Engineer: A tyrosine sits on a loop at one end of the binding site on our target, the jacalin-type lectin domain-containing protein from Friedmanniomyces endolithicus. The binder is a 78-residue minibinder.

Target sequence: MHAAKIYPALLAFFAILHPAIAQNTTTVTPILTPIFTAQVFLGALVGPISIYDGAQVVEPITHGSINGTALNGTISAGGAAAIGVYANQTVHKTFVEVWGKTDDGMPFFVQVNGIGGVTGQFGSASVTIGGRYAYLEKQFILVSLTDNNANPPTAATIQGWLVSRTA

Starting design: SSPEAAEQLRSLAEVVADKERRLREEPERWRTPAFREFLRDTLLDYFLGAIDPEGLSPAERAEKERVRARLRRLAERV

The two are predicted to dock like this:
């Protein structure tokens, strides 16, 4: 049972984890700052394709939106999520490419590499973007990817965080 | 009928054939609980279940049922 109140508190758990380190010990603790939530909509699955240790599908992306403190815009058709499902580990590996326009009209391109399981994946996003969002190109962006649990999935939610360091 | 559903079914049948071959050729590697779960949860429940029967001709629906039976037998042998 997953309570909605616990999910936002898990984001705050990372923010509560502060280093209390003596000078002679260096611990690098990541700080996660939420920056966006994206919603994407999926077309008909392509595949499955047999791979050595599992199967792969491709989920075409038909449209979407990104909303948040650090990125706002729309996602165009033409991208996709490729998801590998592996027999030996119950492991899902995902690769996503999407593009679109920001709310100030600038084009952007995002690539994600992620790993997880049936309940969702975590990954990192590479963002190519200009204008007032251009600083995102220099950032490490953590994302979570969760589909809408339909069969087949028709939508997915992607949440993003900036990752910064205490030291 | 839908060409996407028919293509999905053909693709799945090819995946099943490949997994049958792997189990036959390397049984020590593939007779595992994880592979059995993959056959049941991913191939049978998720991928085969996702193929819209309304997108299939009557002959293709019969093939879908043959693939279902084939997957069940394969999972039982793991």
């Amino acid at each position: 049972m997953h309570a909605a109140k616990i999910y936002p508190a898990l984001l705050a758990f990372f923010a509560i984890l502060h280093p209390a380190i003596a000078q002679n010990t260096t611990t690098v603790t990541p700080i996660l700052t939420p920056i966006f939530t994206a919603q994407v909509f999926l077309g008909a699955l392509v595949g499955p394709i047999s791979i050595y240790d599992g199967a792969q599908v491709v989920e075409p992306i038909t449209h979407g939106s990104i909303n948040g403190t650090a990125l706002n815009g729309t996602i165009s058709a033409g991208g996709a999520a490729a998801i590998g499902v592996y027999a030996n580990q119950t492991v899902h590996k995902t690769f996503v490419e999407v593009w679109g326009k920001t709310d100030d009209g600038m084009p952007f391109f995002v690539q994600v590499n992620g790993i997880g399981g049936v309940t969702g994946q975590f990954g990192s996003a590479s963002v190519t973007i200009g204008g007032r969002y251009a600083y995102l190109e220099k950032q490490f962006i953590l994302v979570s990817l969760t589909d809408n649990n339909a069969n087949p999935p028709t939508a997915a939610t992607i949440q993003g965080w900036l990752v910064s360091r205490t030291a | 009928s839908s060409p996407e559903a028919a293509e999905q079914l053909r693709s799945l049948a090819e995946v099943v054939a490949d997994k049958e071959r792997r189990l036959r050729e390397e049984p020590e590697r593939w007779r595992t609980p994880a592979f059995r779960e993959f056959l049941r949860d991913t191939l049978l429940d998720y991928f085969l279940g996702a193929i819209d029967p309304e997108g299939l001709s009557p002959a293709e629906r019969a093939e879908k049922e043959r693939v279902r039976a084939r997957l069940r037998r394969l999972a039982e042998r793991v």

What kind of evidence is there?

Analyst: Every structure and outcome here is computed, and none has been checked by experiment. Each round mutates the parent sequence, meaning the best binder so far.

Engineer: With tyrosine in place of Asp18, is the binder expected to keep, gain or lose binding?

Analyst: Likely to lose it. Asp18, on the first helix, rests against target Ser50 and hydrogen-bonds to it. The tyrosine variant has no reliable pose; the ring may be too bulky.

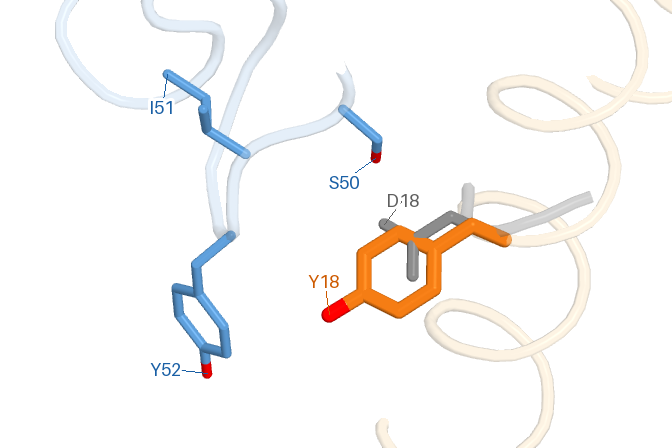
Tyrosine in place of Asp18 near target Ser50 and Tyr52, with the old side chain gray, the new one orange and target residues blue. Each close-up shows one of several predicted models, with close polar atoms joined by dashes; the description keeps to bonds found in a majority of the models.

Engineer: True or false: glutamate in place of Lys19 weakens predicted binding.

Analyst: True, greatly. Lys19 hydrogen-bonds to the target's Ser50 and the backbone of Ile51 and Gly54. Glutamate cannot donate such bonds, which may be why no dependable pose emerges.

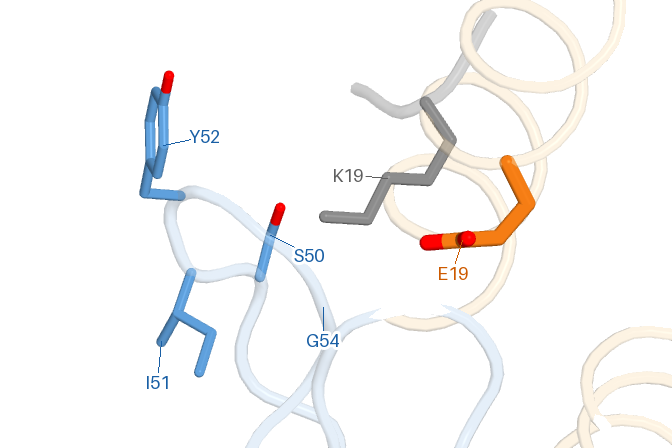
Glutamate in place of Lys19, near target Ser50, Ile51 and Gly54.

Engineer: What is the predicted effect of lysine in place of Glu26?

Analyst: Neutral. Glu26, in the loop between the helices, hydrogen-bonds to target Tyr52, while lysine makes no lasting contact. That bond seems dispensable, but the parent sequence stays.

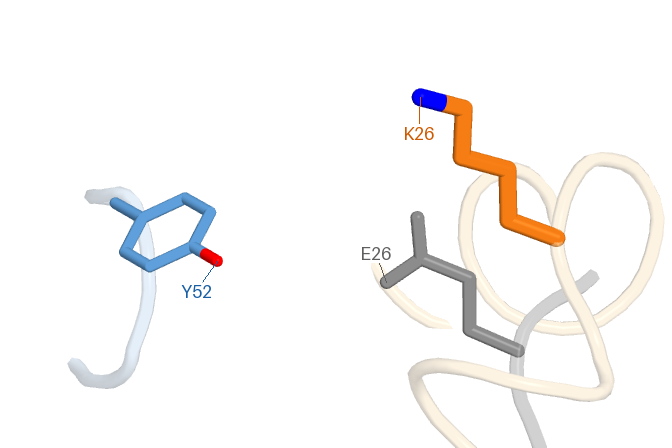
Lysine in place of Glu26, near target Tyr52.

Engineer: Would binding suffer with methionine in place of Ala50?

Analyst: No, it is predicted to improve, and the mutation is kept. On the second helix, alanine touches only target Pro152. Methionine also reaches target Leu45, probably burying more nonpolar surface.

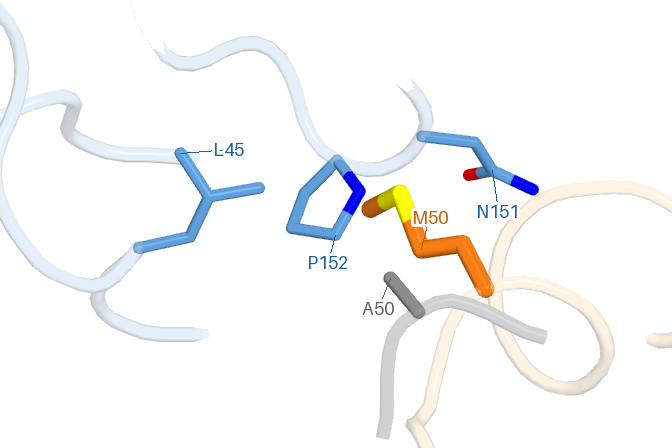
Methionine in place of Ala50, near target Leu45 and Pro152.

Engineer: Does glutamine in place of Asp18 keep, gain or lose binding?

Analyst: Likely to lose a great deal. Glutamine still hydrogen-bonds to target Ser50 but no longer nestles against it. Binder Lys19 loses its own bond to that serine, although binder Arg22 gains one to target Tyr52's backbone. Aspartate may help position the lysine.

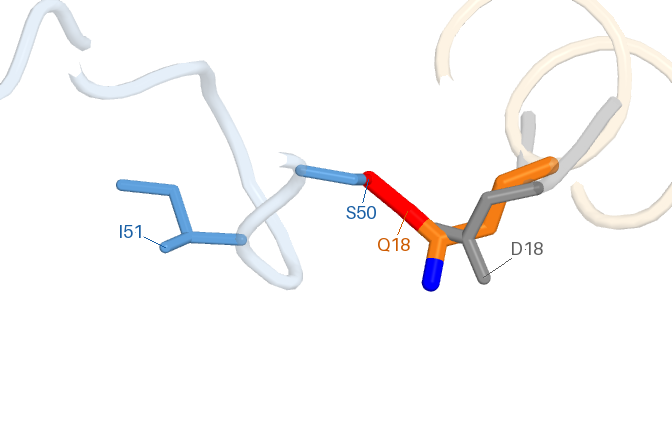
Glutamine in place of Asp18, near target Ser50 and Ile51.

Engineer: True or false: isoleucine in place of Gln8, with aspartate in place of Ser11, loosens binding.

Analyst: True, as modelled. Isoleucine, like glutamine in the parent sequence, only grazes the target. Ser11 lies against target Gly47 and Pro48, whereas aspartate keeps just Gly47. Neither mutation can be blamed alone.

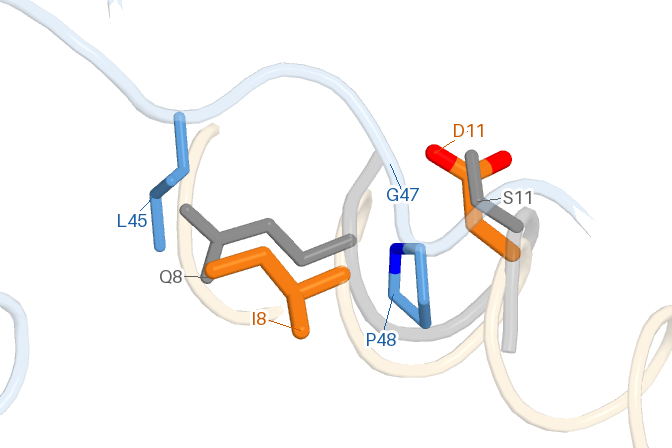
Isoleucine in place of Gln8 and aspartate in place of Ser11, near target Leu45, Gly47 and Pro48.

Engineer: And the predicted effect of tryptophan in place of Gln8?

Analyst: Positive, so it joins the parent sequence. Where glutamine skims the surface, tryptophan lies across target Leu45, Gly47, Pro48 and Val57. A broad ring appears to suit this nonpolar patch.

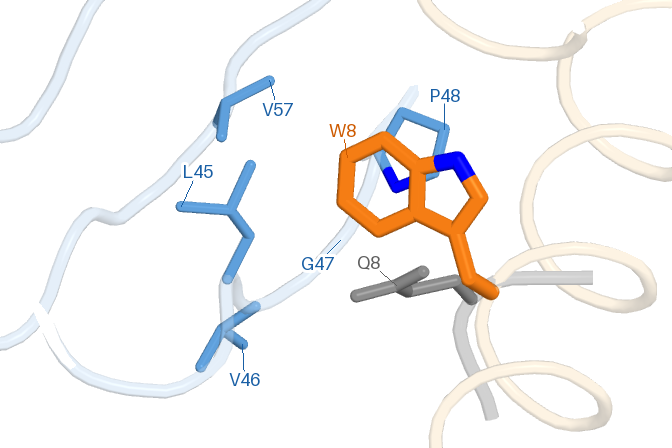
Tryptophan in place of Gln8, near target Leu45, Gly47, Pro48 and Val57.

Engineer: Would glutamate in place of Ala34 hurt binding?

Analyst: No, it is expected to hold steady. Either side chain, on the second helix, rests against target Asn88. The parent sequence is unchanged.

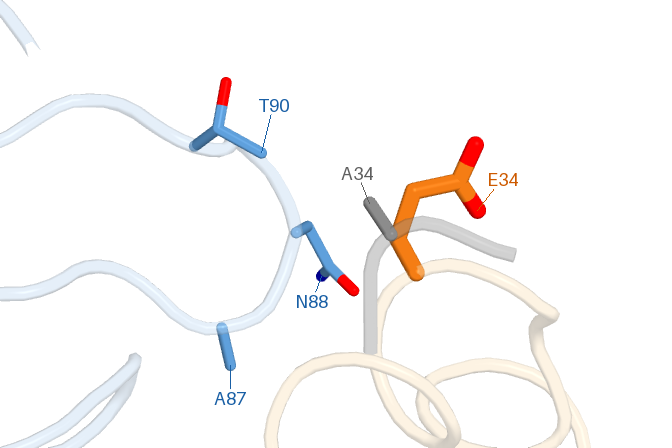
Glutamate in place of Ala34, near target Ala87 and Asn88.

Engineer: Serine in place of both Val15 and Asp18: keep, gain or lose?

Analyst: Likely to lose heavily. Val15 covers target Pro48, Ile49 and Ser50, and Asp18 bonds to that serine. The variant has no trustworthy pose. Lost nonpolar contact may contribute, but the two effects cannot be separated.

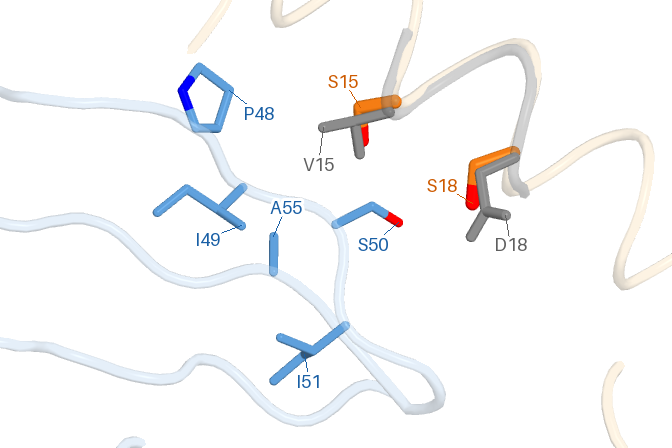
Serine in place of Val15 and Asp18, laid onto the parent sequence's pose near target Pro48, Ile49 and Ser50.

Engineer: True or false: tyrosine in place of Trp30, with leucine in place of Phe38, binds less tightly.

Analyst: True, and the predicted drop is large. Trp30 lies against target Tyr52, Asp53 and Asn88; tyrosine instead hydrogen-bonds to the Tyr52 backbone. Leucine retains Phe38's contacts with target Gly54 and Ala87 but loses Ala55 and Val85. Both positions cover less, so either could be responsible.

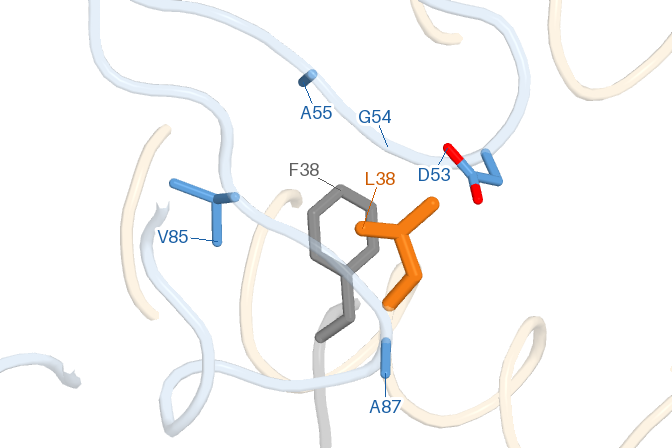
Leucine in place of Phe38, near target Gly54, Ala55, Val85 and Ala87.

Engineer: What does arginine in place of Phe47 do to predicted binding?

Analyst: The effect is strongly negative. Phe47, on the second helix, sits against target Pro48 and Val57. Arginine yields no convincing pose, presumably because its charge fits poorly among nonpolar groups.

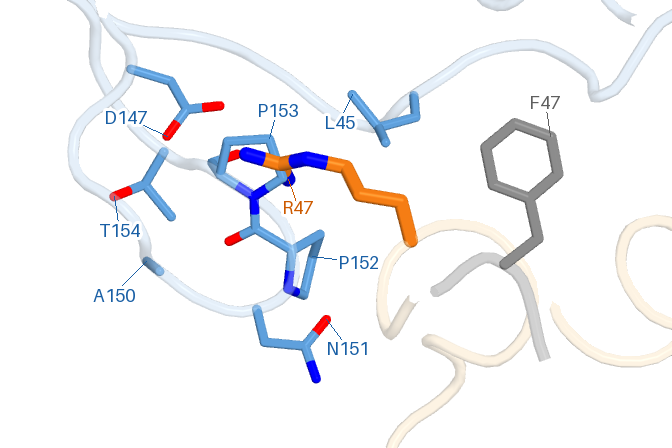
Arginine in place of Phe47, laid onto the parent sequence's pose near target Leu45, Pro152 and Pro153.

Engineer: Would binding suffer with histidine in place of Phe38?

Analyst: Yes, severely, by prediction, and no reliable pose remains. Histidine's smaller, polar ring probably cannot replace phenylalanine over target Gly54, Ala55, Val85 and Ala87.

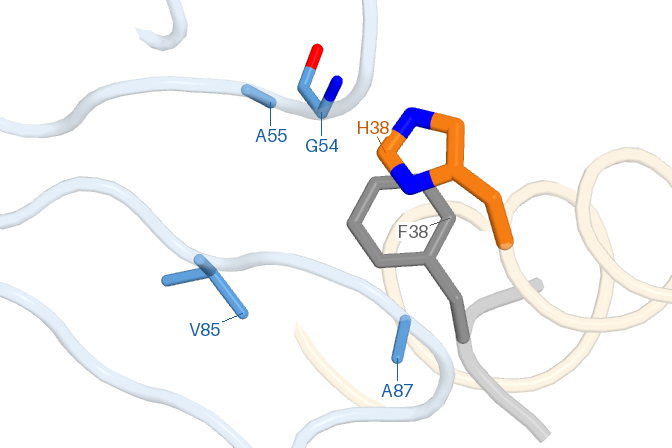
Histidine in place of Phe38, near target Gly54, Ala55, Val85 and Ala87.

Engineer: Should threonine in place of Asp18 keep, gain or lose binding?

Analyst: Likely to lose much of it. Threonine touches target Ser50 without the hydrogen bond. Since glutamine bonds and also fares badly, aspartate's short reach and charge may both matter.

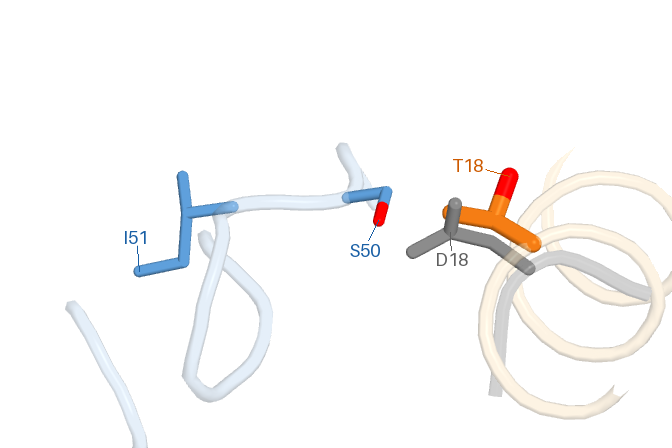
Threonine in place of Asp18, near target Ser50 and Ile51.

Engineer: True or false: arginine in place of Glu4, with glutamate in place of Ala34, weakens binding.

Analyst: False; predicted binding is tighter, and both are carried forward. Glu4 brushes target Ala44, arginine has no stable contact, and Glu34 still meets target Asn88. Binder Ser1, however, now hydrogen-bonds to the backbone of target Leu42 and Gly43. Glu34 alone is neutral, so arginine or the pairing may act indirectly by settling the N-terminus.

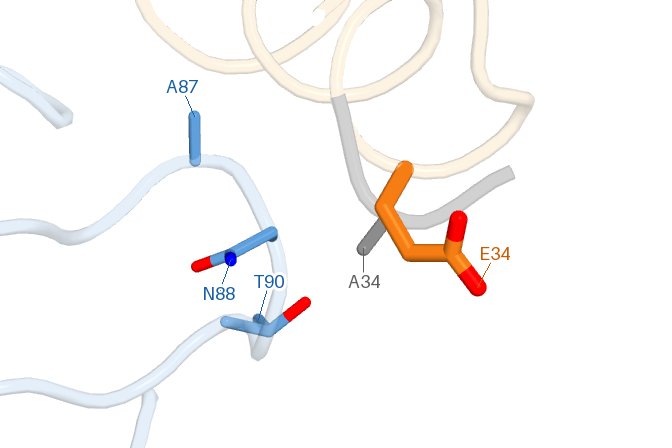
Glutamate in place of Ala34, near target Ala87 and Asn88.

Engineer: The predicted effect of tyrosine in place of Arg29?

Analyst: Negative. Both loop residues only skim target Tyr52 and Asn88, which explains little. Binder Ser1 loses its target contacts, perhaps outweighing new ones from binder Arg4 and Thr32.

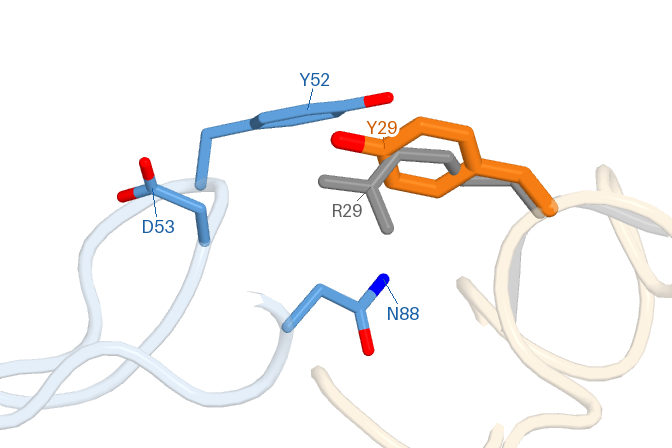
Tyrosine in place of Arg29, near target Tyr52, Asp53 and Asn88.

Engineer: Would phenylalanine in place of Trp30 cost any binding?

Analyst: No, modelled binding improves, giving a new parent sequence. Both rings lie against target Tyr52 and Asp53. Binder Glu26 now leans on Tyr52 and binder Phe47 reaches target Ala55, though binder Arg22 loses its bond to Tyr52's backbone. The smaller ring may allow closer seating.

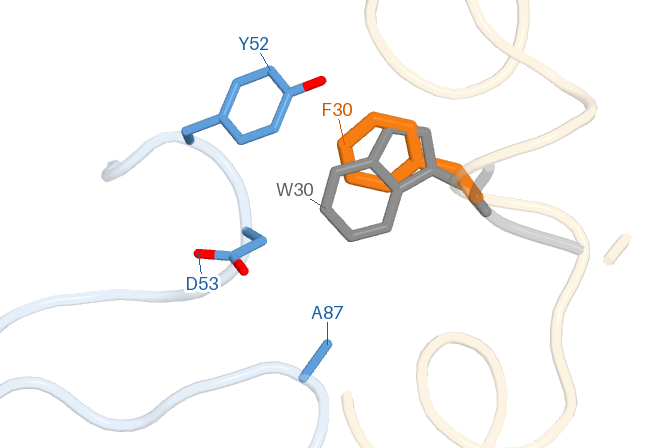
Phenylalanine in place of Trp30, near target Tyr52 and Asp53.

Engineer: Lysine in place of Ser11: keep, gain or lose?

Analyst: Likely to lose substantially. Serine fits against target Pro48, lysine hardly meets it, and binder Ser1 lets go of the target. Together with the earlier aspartate variant, this suggests a preference for something small and uncharged.

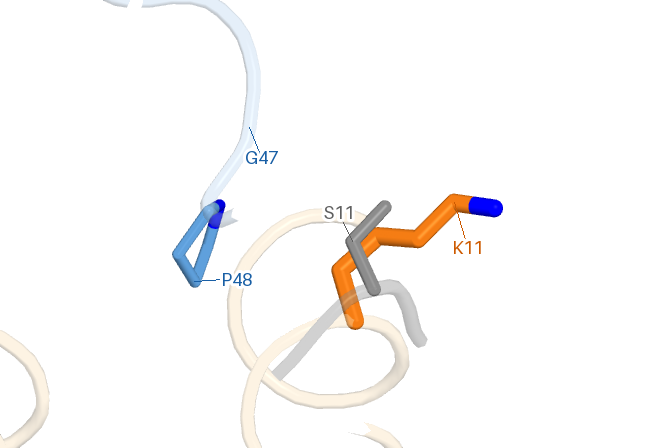
Lysine in place of Ser11, near target Gly47 and Pro48.

Engineer: True or false: asparagine in place of Phe30 binds less tightly.

Analyst: True, far less in the prediction. Asparagine merely grazes target Tyr52 and loses Asp53, while binder Phe38 slips off target Ala87. New contacts around target Asn88 and Gln89 do not compensate. A nonpolar ring seems important here.

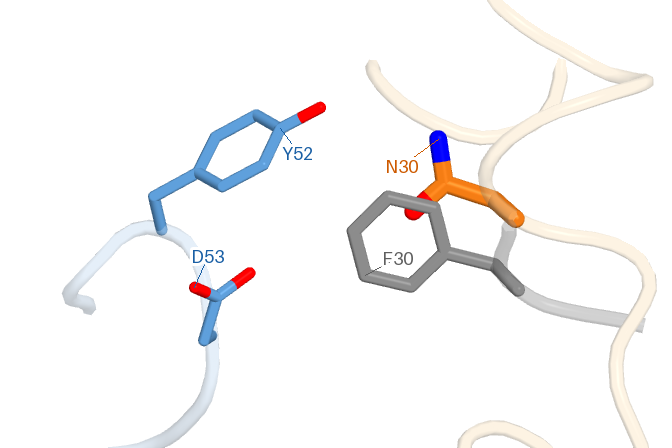
Asparagine in place of Phe30, near target Tyr52 and Asp53.

Engineer: Which design is best overall?

Analyst: The one carrying Arg4, Trp8, Phe30, Glu34 and Met50. Its interface is confidently modelled, and it is predicted to bind far better than the starting design.

Final design: SSPRAAEWLRSLAEVVADKERRLREEPERFRTPEFREFLRDTLLDYFLGMIDPEGLSPAERAEKERVRARLRRLAERV

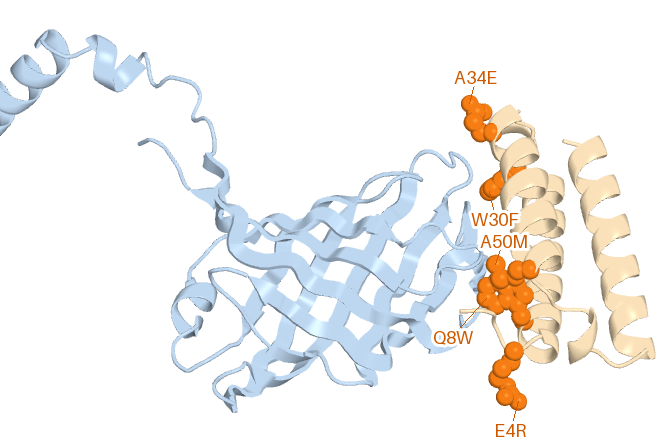
The final complex, with the target pale blue, the binder pale orange and side chains that differ from the start as orange spheres.

Engineer: So what does this target want from a binder?

Analyst: The predictions favor a polar anchor flanked by nonpolar contacts. Binder Asp18 and Lys19 form the anchor at target Ser50 and the nearby backbone. On one side, binder Trp8, Val15, Phe47 and Met50 cover the target surface formed by Leu45, Pro48, Val57 and Pro152, with a small serine at binder position 11. On the other, binder Phe30 meets target Tyr52, and binder Phe38 covers target Gly54, Val85 and Ala87. Binder positions 26 and 34 appear more tolerant. The predictions argue against replacing Asp18, reversing Lys19's charge, putting charges at binder positions 11 or 47, or trading the phenylalanines at 30 and 38 for smaller polar side chains.